# Substitutions in a minibinder against a Sunxiuqinia response regulator

The target is a response regulator receiver domain-containing protein from Sunxiuqinia.

Target sequence: MQQANLLKKIAIVDNALGFFKIDEGKLGKETLKEQVQCFKKAADLLQYLKQLKKDRMLEEFPDYVLIDIHLPDMEADVFLDDLEQLIGATDASEVFILSSSASKQNRDLAMQYPFVSAYLEKPVSADLLEVLIGVKSVDNPPH

Starting binder sequence: DPEVGLVDLVALYSRRYSFTEQIRKLMSVVRFKKKRRRLRRLRRLLLAQGEEAAAEEANQEEQAEVAAMAAAQ

All structures and binding effects here are computed, not measured.

## D8V

Binder loop residue D8 forms a salt bridge with target R107. What happens when valine takes its place?

Predicted affinity is far lower than for the starting design, which remains the reference. V8 finds no lasting partner, the binder shifts, and its L6 leaves target A110, M111 and V116. The charge pair probably helps hold this loop in position.

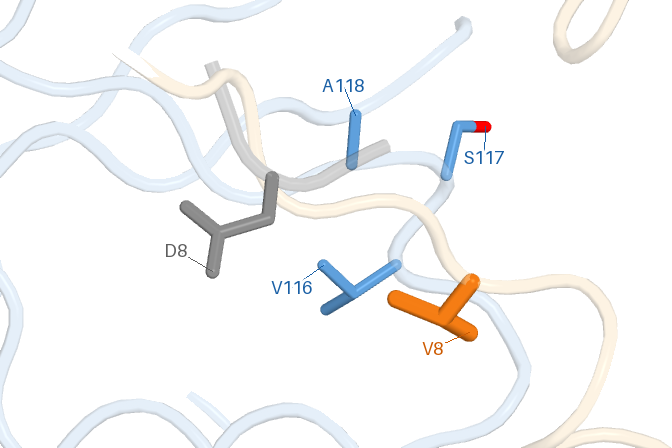
D8V near target V116, S117 and A118, with the old binder overlaid on the new pose (old side chain gray, new one orange, target residues blue). The close-ups each come from a single predicted structure, whose polar contacts are dashed; the text goes by what most predictions agree on, which may be fewer bonds.

## R31M

R31, in the binder's second helix, has no stable contact with the target. Does methionine make a difference?

Predicted affinity is essentially unchanged, and the substitution is not kept. M31 also lacks a partner, which likely explains why the charge here matters little.

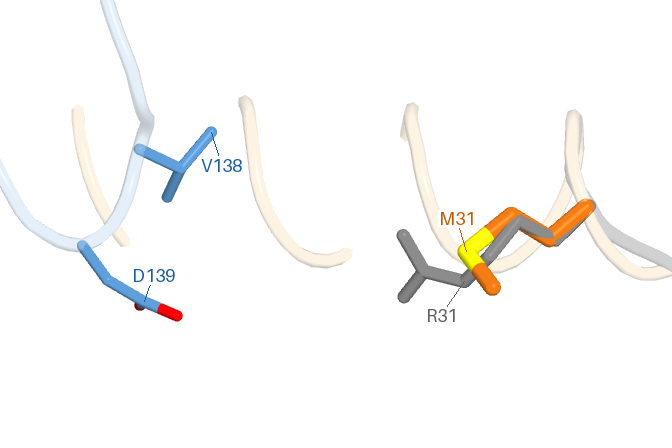
R31M, with target V138 and D139.

## R37K

Farther along that helix, R37 lies against target D91 and forms salt bridges with both D91 and E94. How does lysine compare?

The variant is predicted to bind about as tightly, so the reference stands. K37 still touches target D91, keeps the E94 bridge and adds a hydrogen bond to the S93 backbone. Either positive side chain seems to suit this acidic patch.

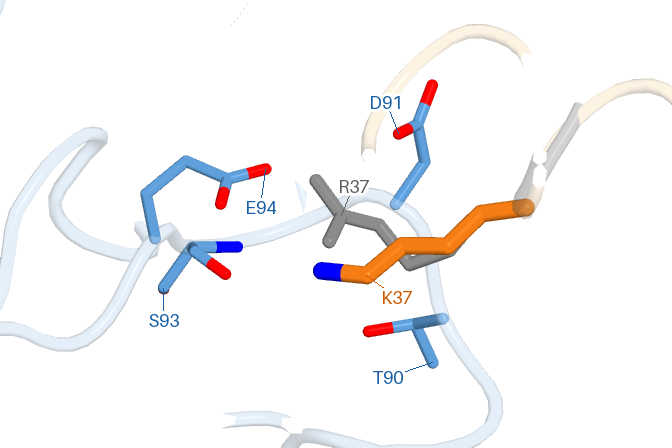
R37K beside target D91, S93 and E94.

## D8E/F19Y

Binder D8 pairs with target R107, while F19 in the second helix rests on target D127, L128 and V131. What comes of lengthening the acid and adding a hydroxyl to the ring?

The pair is predicted to bind far more weakly. In a shifted pose, E8 only grazes target S117 and Y19 only grazes target D127. Binder L6 is dislodged as it was with D8V, which points to the lost salt bridge, although tyrosine may contribute.

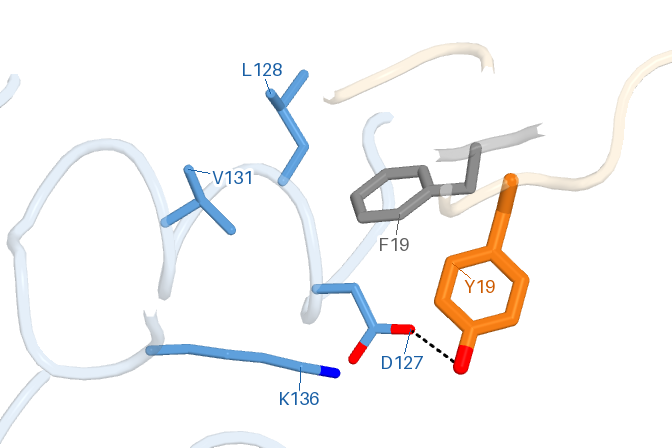
F19Y, with target D127, L128 and V131.

## L9T/R24W

L9, in the binder's first helix, touches target L120 and shares a backbone hydrogen bond with Y119. Binder R24, in the second, just brushes target V138 and N140. How do threonine and tryptophan fare?

Predicted affinity falls sharply. The binder moves, with W24 lying against target V138, P141 and P142, while T9 keeps neither of leucine's contacts. Short, polar threonine may be a poor match for target L120, but the two effects cannot be separated.

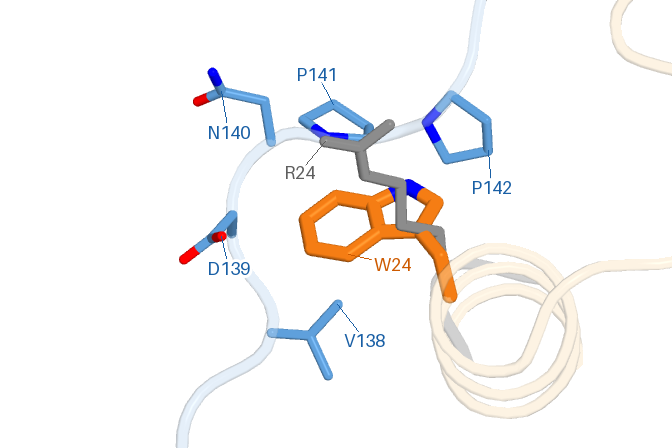
R24W near target V138, P141 and P142.

## R41I/R44V

In the binder's second helix, R41 forms a salt bridge with target D91, and R44 has no regular partner. What if both become hydrophobic?

This variant is predicted to bind much more weakly and cannot be placed reliably on the target. Losing the charge pair is a plausible cause, though two beta-branched residues could also unsettle the helix.

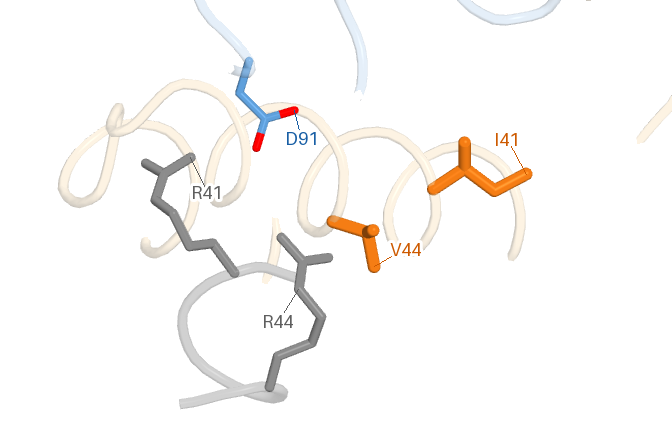
R41I/R44V overlaid on the reference pose, with target D91.

## V30R

V30, also in the binder's second helix, sits against target E94 and F96. How does arginine do between an acid and an aromatic ring?

Predicted affinity is far lower, and no dependable pose emerges. Despite the nearby negative charge, the site probably needs a compact nonpolar group and has little room for arginine.

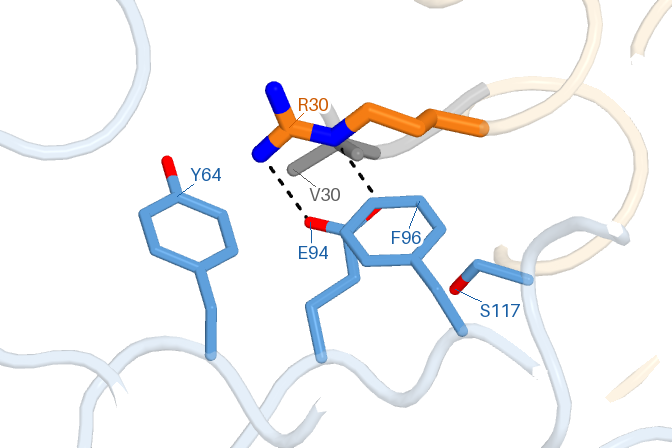
V30R among target Y64, E94, F96 and S117.

## V10L

V10, in the binder's first helix, contacts target Y119, L120 and E121. What does one more carbon do?

The leucine variant is predicted to bind far more weakly, and its placement is uncertain. Leucine branches farther from the backbone and reaches farther out, so the likely problem is shape: being hydrophobic is not enough here.

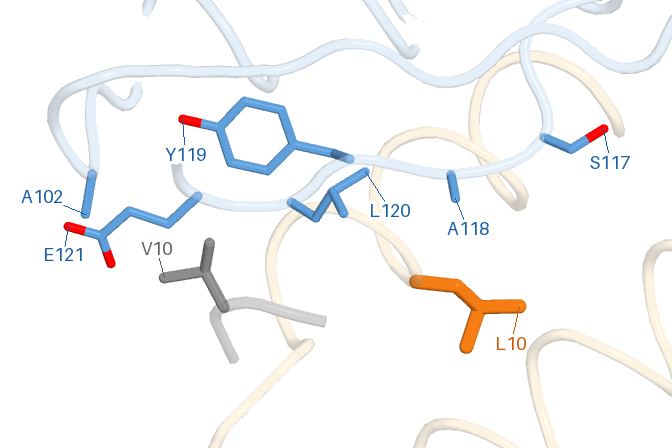
V10L overlaid on the reference pose, with target Y119, L120 and E121.

## L6F/K33S

Binder loop residue L6 nestles among target A110, M111, V116, S117 and A118. K33, in the binder's second helix, touches target S117 and hydrogen-bonds to the backbone of P114 and V116. What follows from enlarging one and shortening the other?

Predicted affinity drops steeply, leaving no trustworthy pose. Phenylalanine might crowd its site, or serine might fall short of the target backbone. This variant alone cannot tell which.

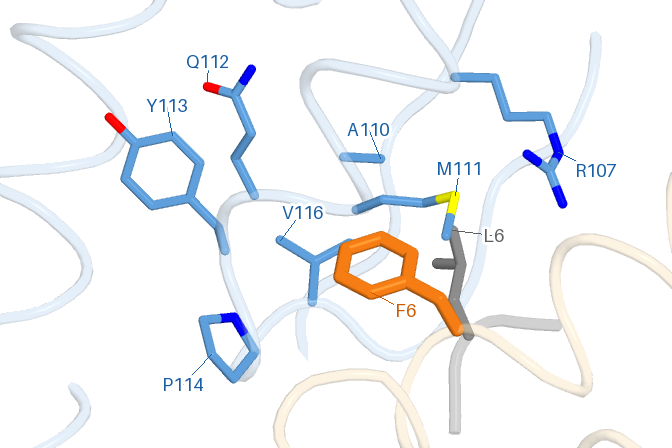
L6F overlaid on the reference pose, near target A110, M111 and V116.

## F19R/R24L

Binder F19 covers target D127, L128 and V131, while binder R24 skims target V138 and N140. What if the charged and nonpolar characters trade places?

The variant is predicted to bind more weakly. R19 meets target S125 and L24 meets target V138, but elsewhere binder V7 and L9 each lose a backbone hydrogen bond, and binder R41 loses its salt bridge. These distant losses may explain the result, though neither substitution can be singled out.

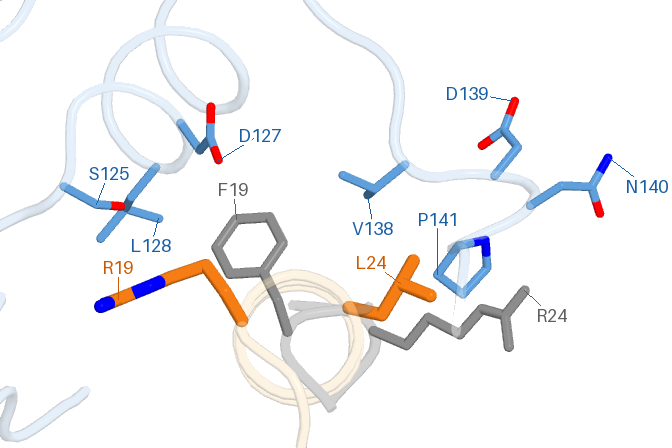
F19R/R24L, with target S125, D127, L128 and V138.

## L6F

Binder L6 occupies the patch formed by target A110, M111 and V116 through A118. How does phenylalanine behave when binder K33 is left in place?

It is predicted to bind more tightly, and this variant becomes the reference. F6 keeps leucine's partners and also reaches target Y119. Binder V7 now touches target A118, and K33 gains a hydrogen bond to target S117. The ring appears to fill the patch more completely, and the comparison implicates K33S in the earlier loss with L6F/K33S.

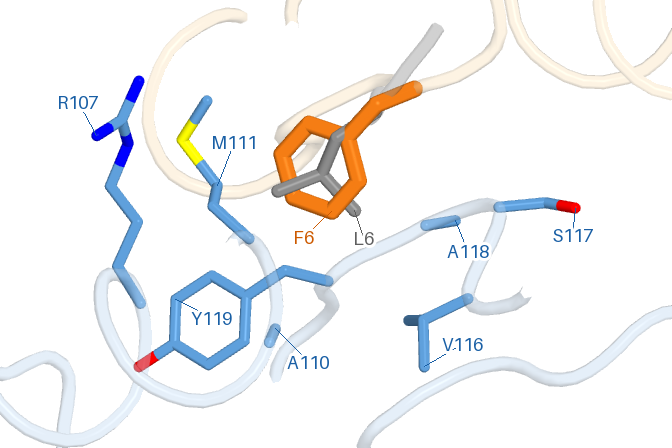
L6F among target A110, M111, V116, A118 and Y119.

## F6I/K33V

Binder F6 now spans that patch, while binder K33 hydrogen-bonds to target S117 and the P114 backbone. What is the effect of branched aliphatic residues at both positions?

Predicted affinity is much lower, with no well-defined pose. Valine's side chain cannot donate a hydrogen bond, so it may share a defect with K33S: neither offers a long, charged donor. Removing the ring could add to the cost.

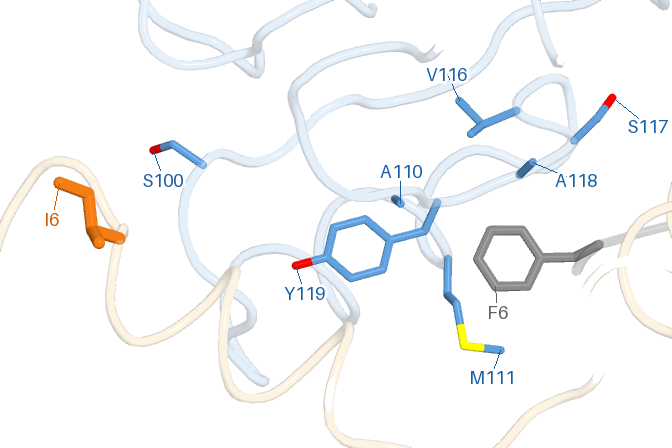
F6I overlaid on the reference pose, with target A110, M111 and Y119.

## E3P/K33R

E3, in the binder's opening loop, leans on target M111, and binder K33 reaches target P114 and S117. Where do proline and arginine lead?

Together they give higher predicted affinity, and both join F6 in the reference. P3 stays against target M111, while R33 touches target S117 and hydrogen-bonds to the backbone of both P114 and V116. Arginine's broad tip can serve several carbonyls, and proline may stiffen the loop, but the gain belongs to the pair.

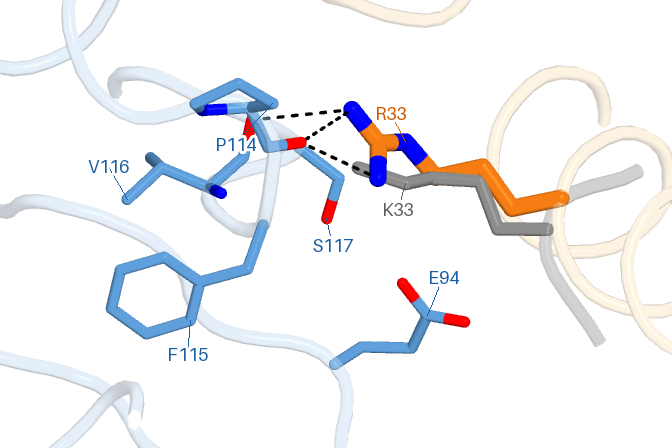
K33R beside target E94, P114, V116 and S117.

## P3K/F19R

Binder P3 touches target M111, and binder F19 now contacts target D127 and L128. What do positive charges at these positions bring?

Predicted affinity stays about level, and neither is carried forward. K3 keeps the M111 contact and adds hydrogen bonds to the target backbone at A110, Y113 and V116, while R19 has no lasting partner. A gain may offset a loss, or both effects may be small.

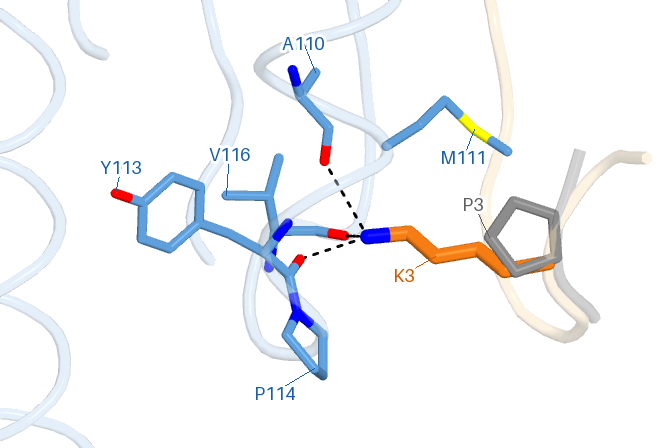
P3K, with target A110, M111, Y113 and V116.

## P3I/V7H

Binder P3 rests on target M111. In the same loop, V7 touches target A118 and makes backbone hydrogen bonds with S117 and Y119. How does the loop respond to isoleucine and histidine?

The variant is predicted to bind far more weakly. The pose changes: I3 has no stable contact, H7 lies against target M111 without the backbone bonds, and binder F6 leaves target A110, M111 and V116. Whichever substitution is responsible, backbone pairing seems to depend on the side chains around it.

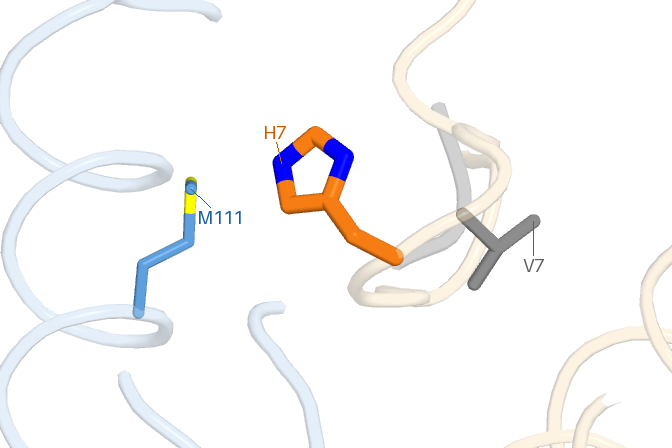
V7H near target M111, with the old binder overlaid on the new pose.

## R24S

In the current reference, binder R24 contacts target V138 and N140 and hydrogen-bonds to the D139 backbone. Does trimming it to serine matter?

Predicted binding is much the same, and R24 stays. S24 makes only glancing contact with target V138, suggesting that arginine's interactions with this terminal loop contribute little.

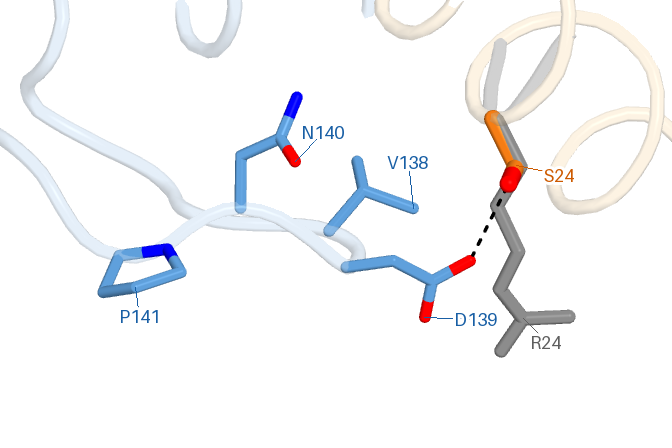
R24S, with target V138, D139 and N140.

## F19L/M69F

Binder F19 lies on target D127 and L128, whereas M69 in the binder's third helix has no consistent target contact. What if the first loses a ring and the second gains one?

There is no clear change in predicted affinity, so the reference holds. L19 touches target D127, binder I23 and L26 pick up target D127 and L128 respectively, and F69 remains unengaged. Neighbors along the helix may make up for the smaller residue at position 19.

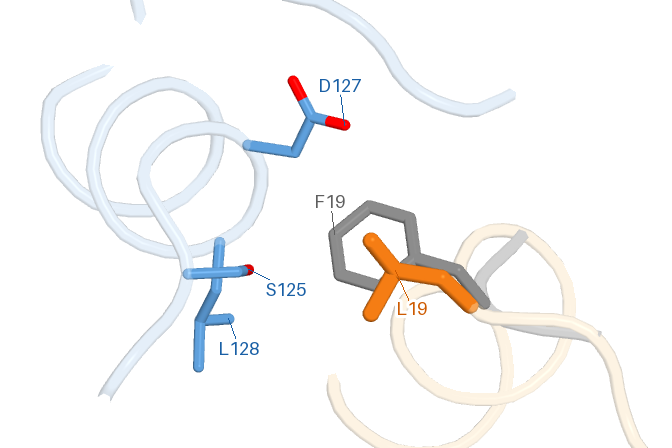
F19L near target S125, D127 and L128.

## Y13K/F19L

Y13, in the binder's first helix, has no settled target partner, while binder F19 contacts target D127 and L128. How does the same leucine substitution fare alongside a lysine?

This pair is predicted to bind more tightly and enters the reference. K13 just reaches target E121, and L19 touches target D127. Binder R33 exchanges its hydrogen bond to target V116 for a salt bridge with E94. Since F19L/M69F changes little, lysine is the likelier contributor, perhaps through attraction to target E121, but so faint a contact does not fully explain the gain.

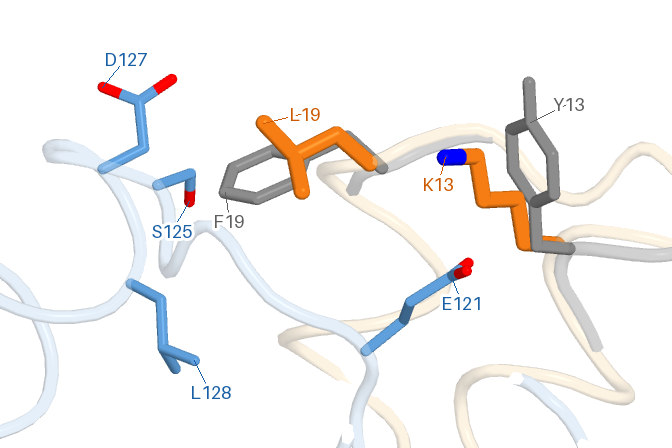
Y13K/F19L, with target E121, S125, D127 and L128.

## D1I

The binder's first residue, D1, lightly brushes target M111. What does a hydrophobic side chain do there?

The variant is predicted to bind about equally well, and D1 is retained. I1 is just as marginal against target M111, so the chain's tip probably has little influence.

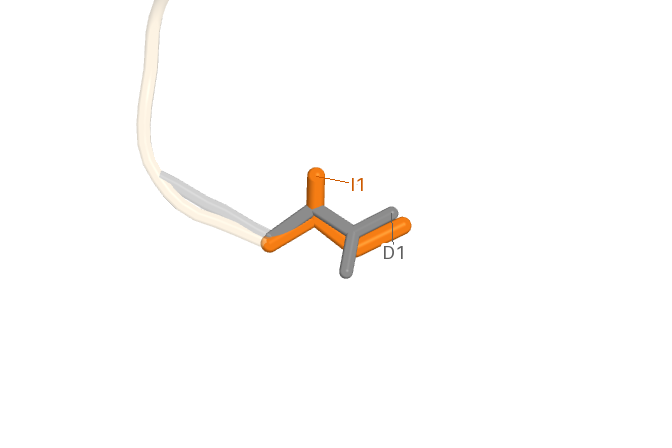
D1I, with no target residue near enough to be drawn.

## What this target wants from a binder

The best design overall carries E3P/L6F/Y13K/F19L/K33R. It is predicted to bind far more tightly than the starting design, with a confidently modelled interface.

Final binder sequence: DPPVGFVDLVALKSRRYSLTEQIRKLMSVVRFRKKRRRLRRLRRLLLAQGEEAAAEEANQEEQAEVAAMAAAQ

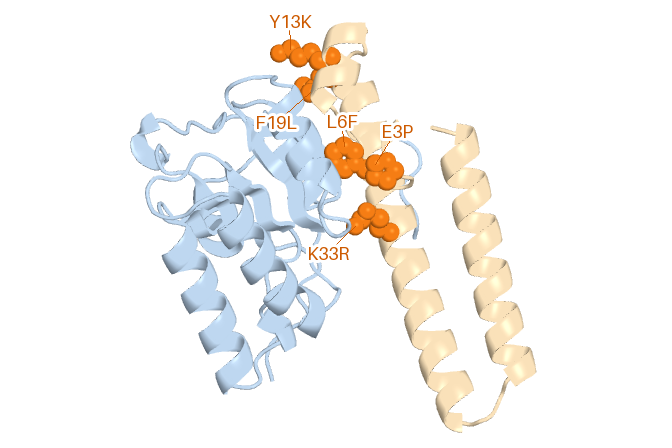
The final complex, with the target pale blue, the binder pale orange and the side chains that differ from the start as orange spheres.

The predictions favor a closely fitted segment at binder positions 6 to 10. Phenylalanine at 6 covers the patch around target A110, M111 and Y119, and aspartate at 8 pairs with target R107. Binder V7 and L9 supply backbone hydrogen bonds, and valine suits position 10 far better than leucine.

Along the binder's second helix, they favor nonpolar I23, L26 and a compact V30 over the surface that includes target F96, L128 and V131. Position 33 calls for a long, positive hydrogen-bond donor, lysine or arginine, to reach the backbone near target P114. Either also serves at 37, facing target D91 and E94, and binder R41 is best retained. Position 19 accepts leucine, and lysine at 13 may help, while binder positions 1, 24, 31 and 69 appear more forgiving.

The predictions argue against a short side chain at 33, extra bulk at 10 or 30, stripping the arginines from 41 and 44 together, and any change that disturbs the salt bridge or backbone pairing of binder residues 7 to 9.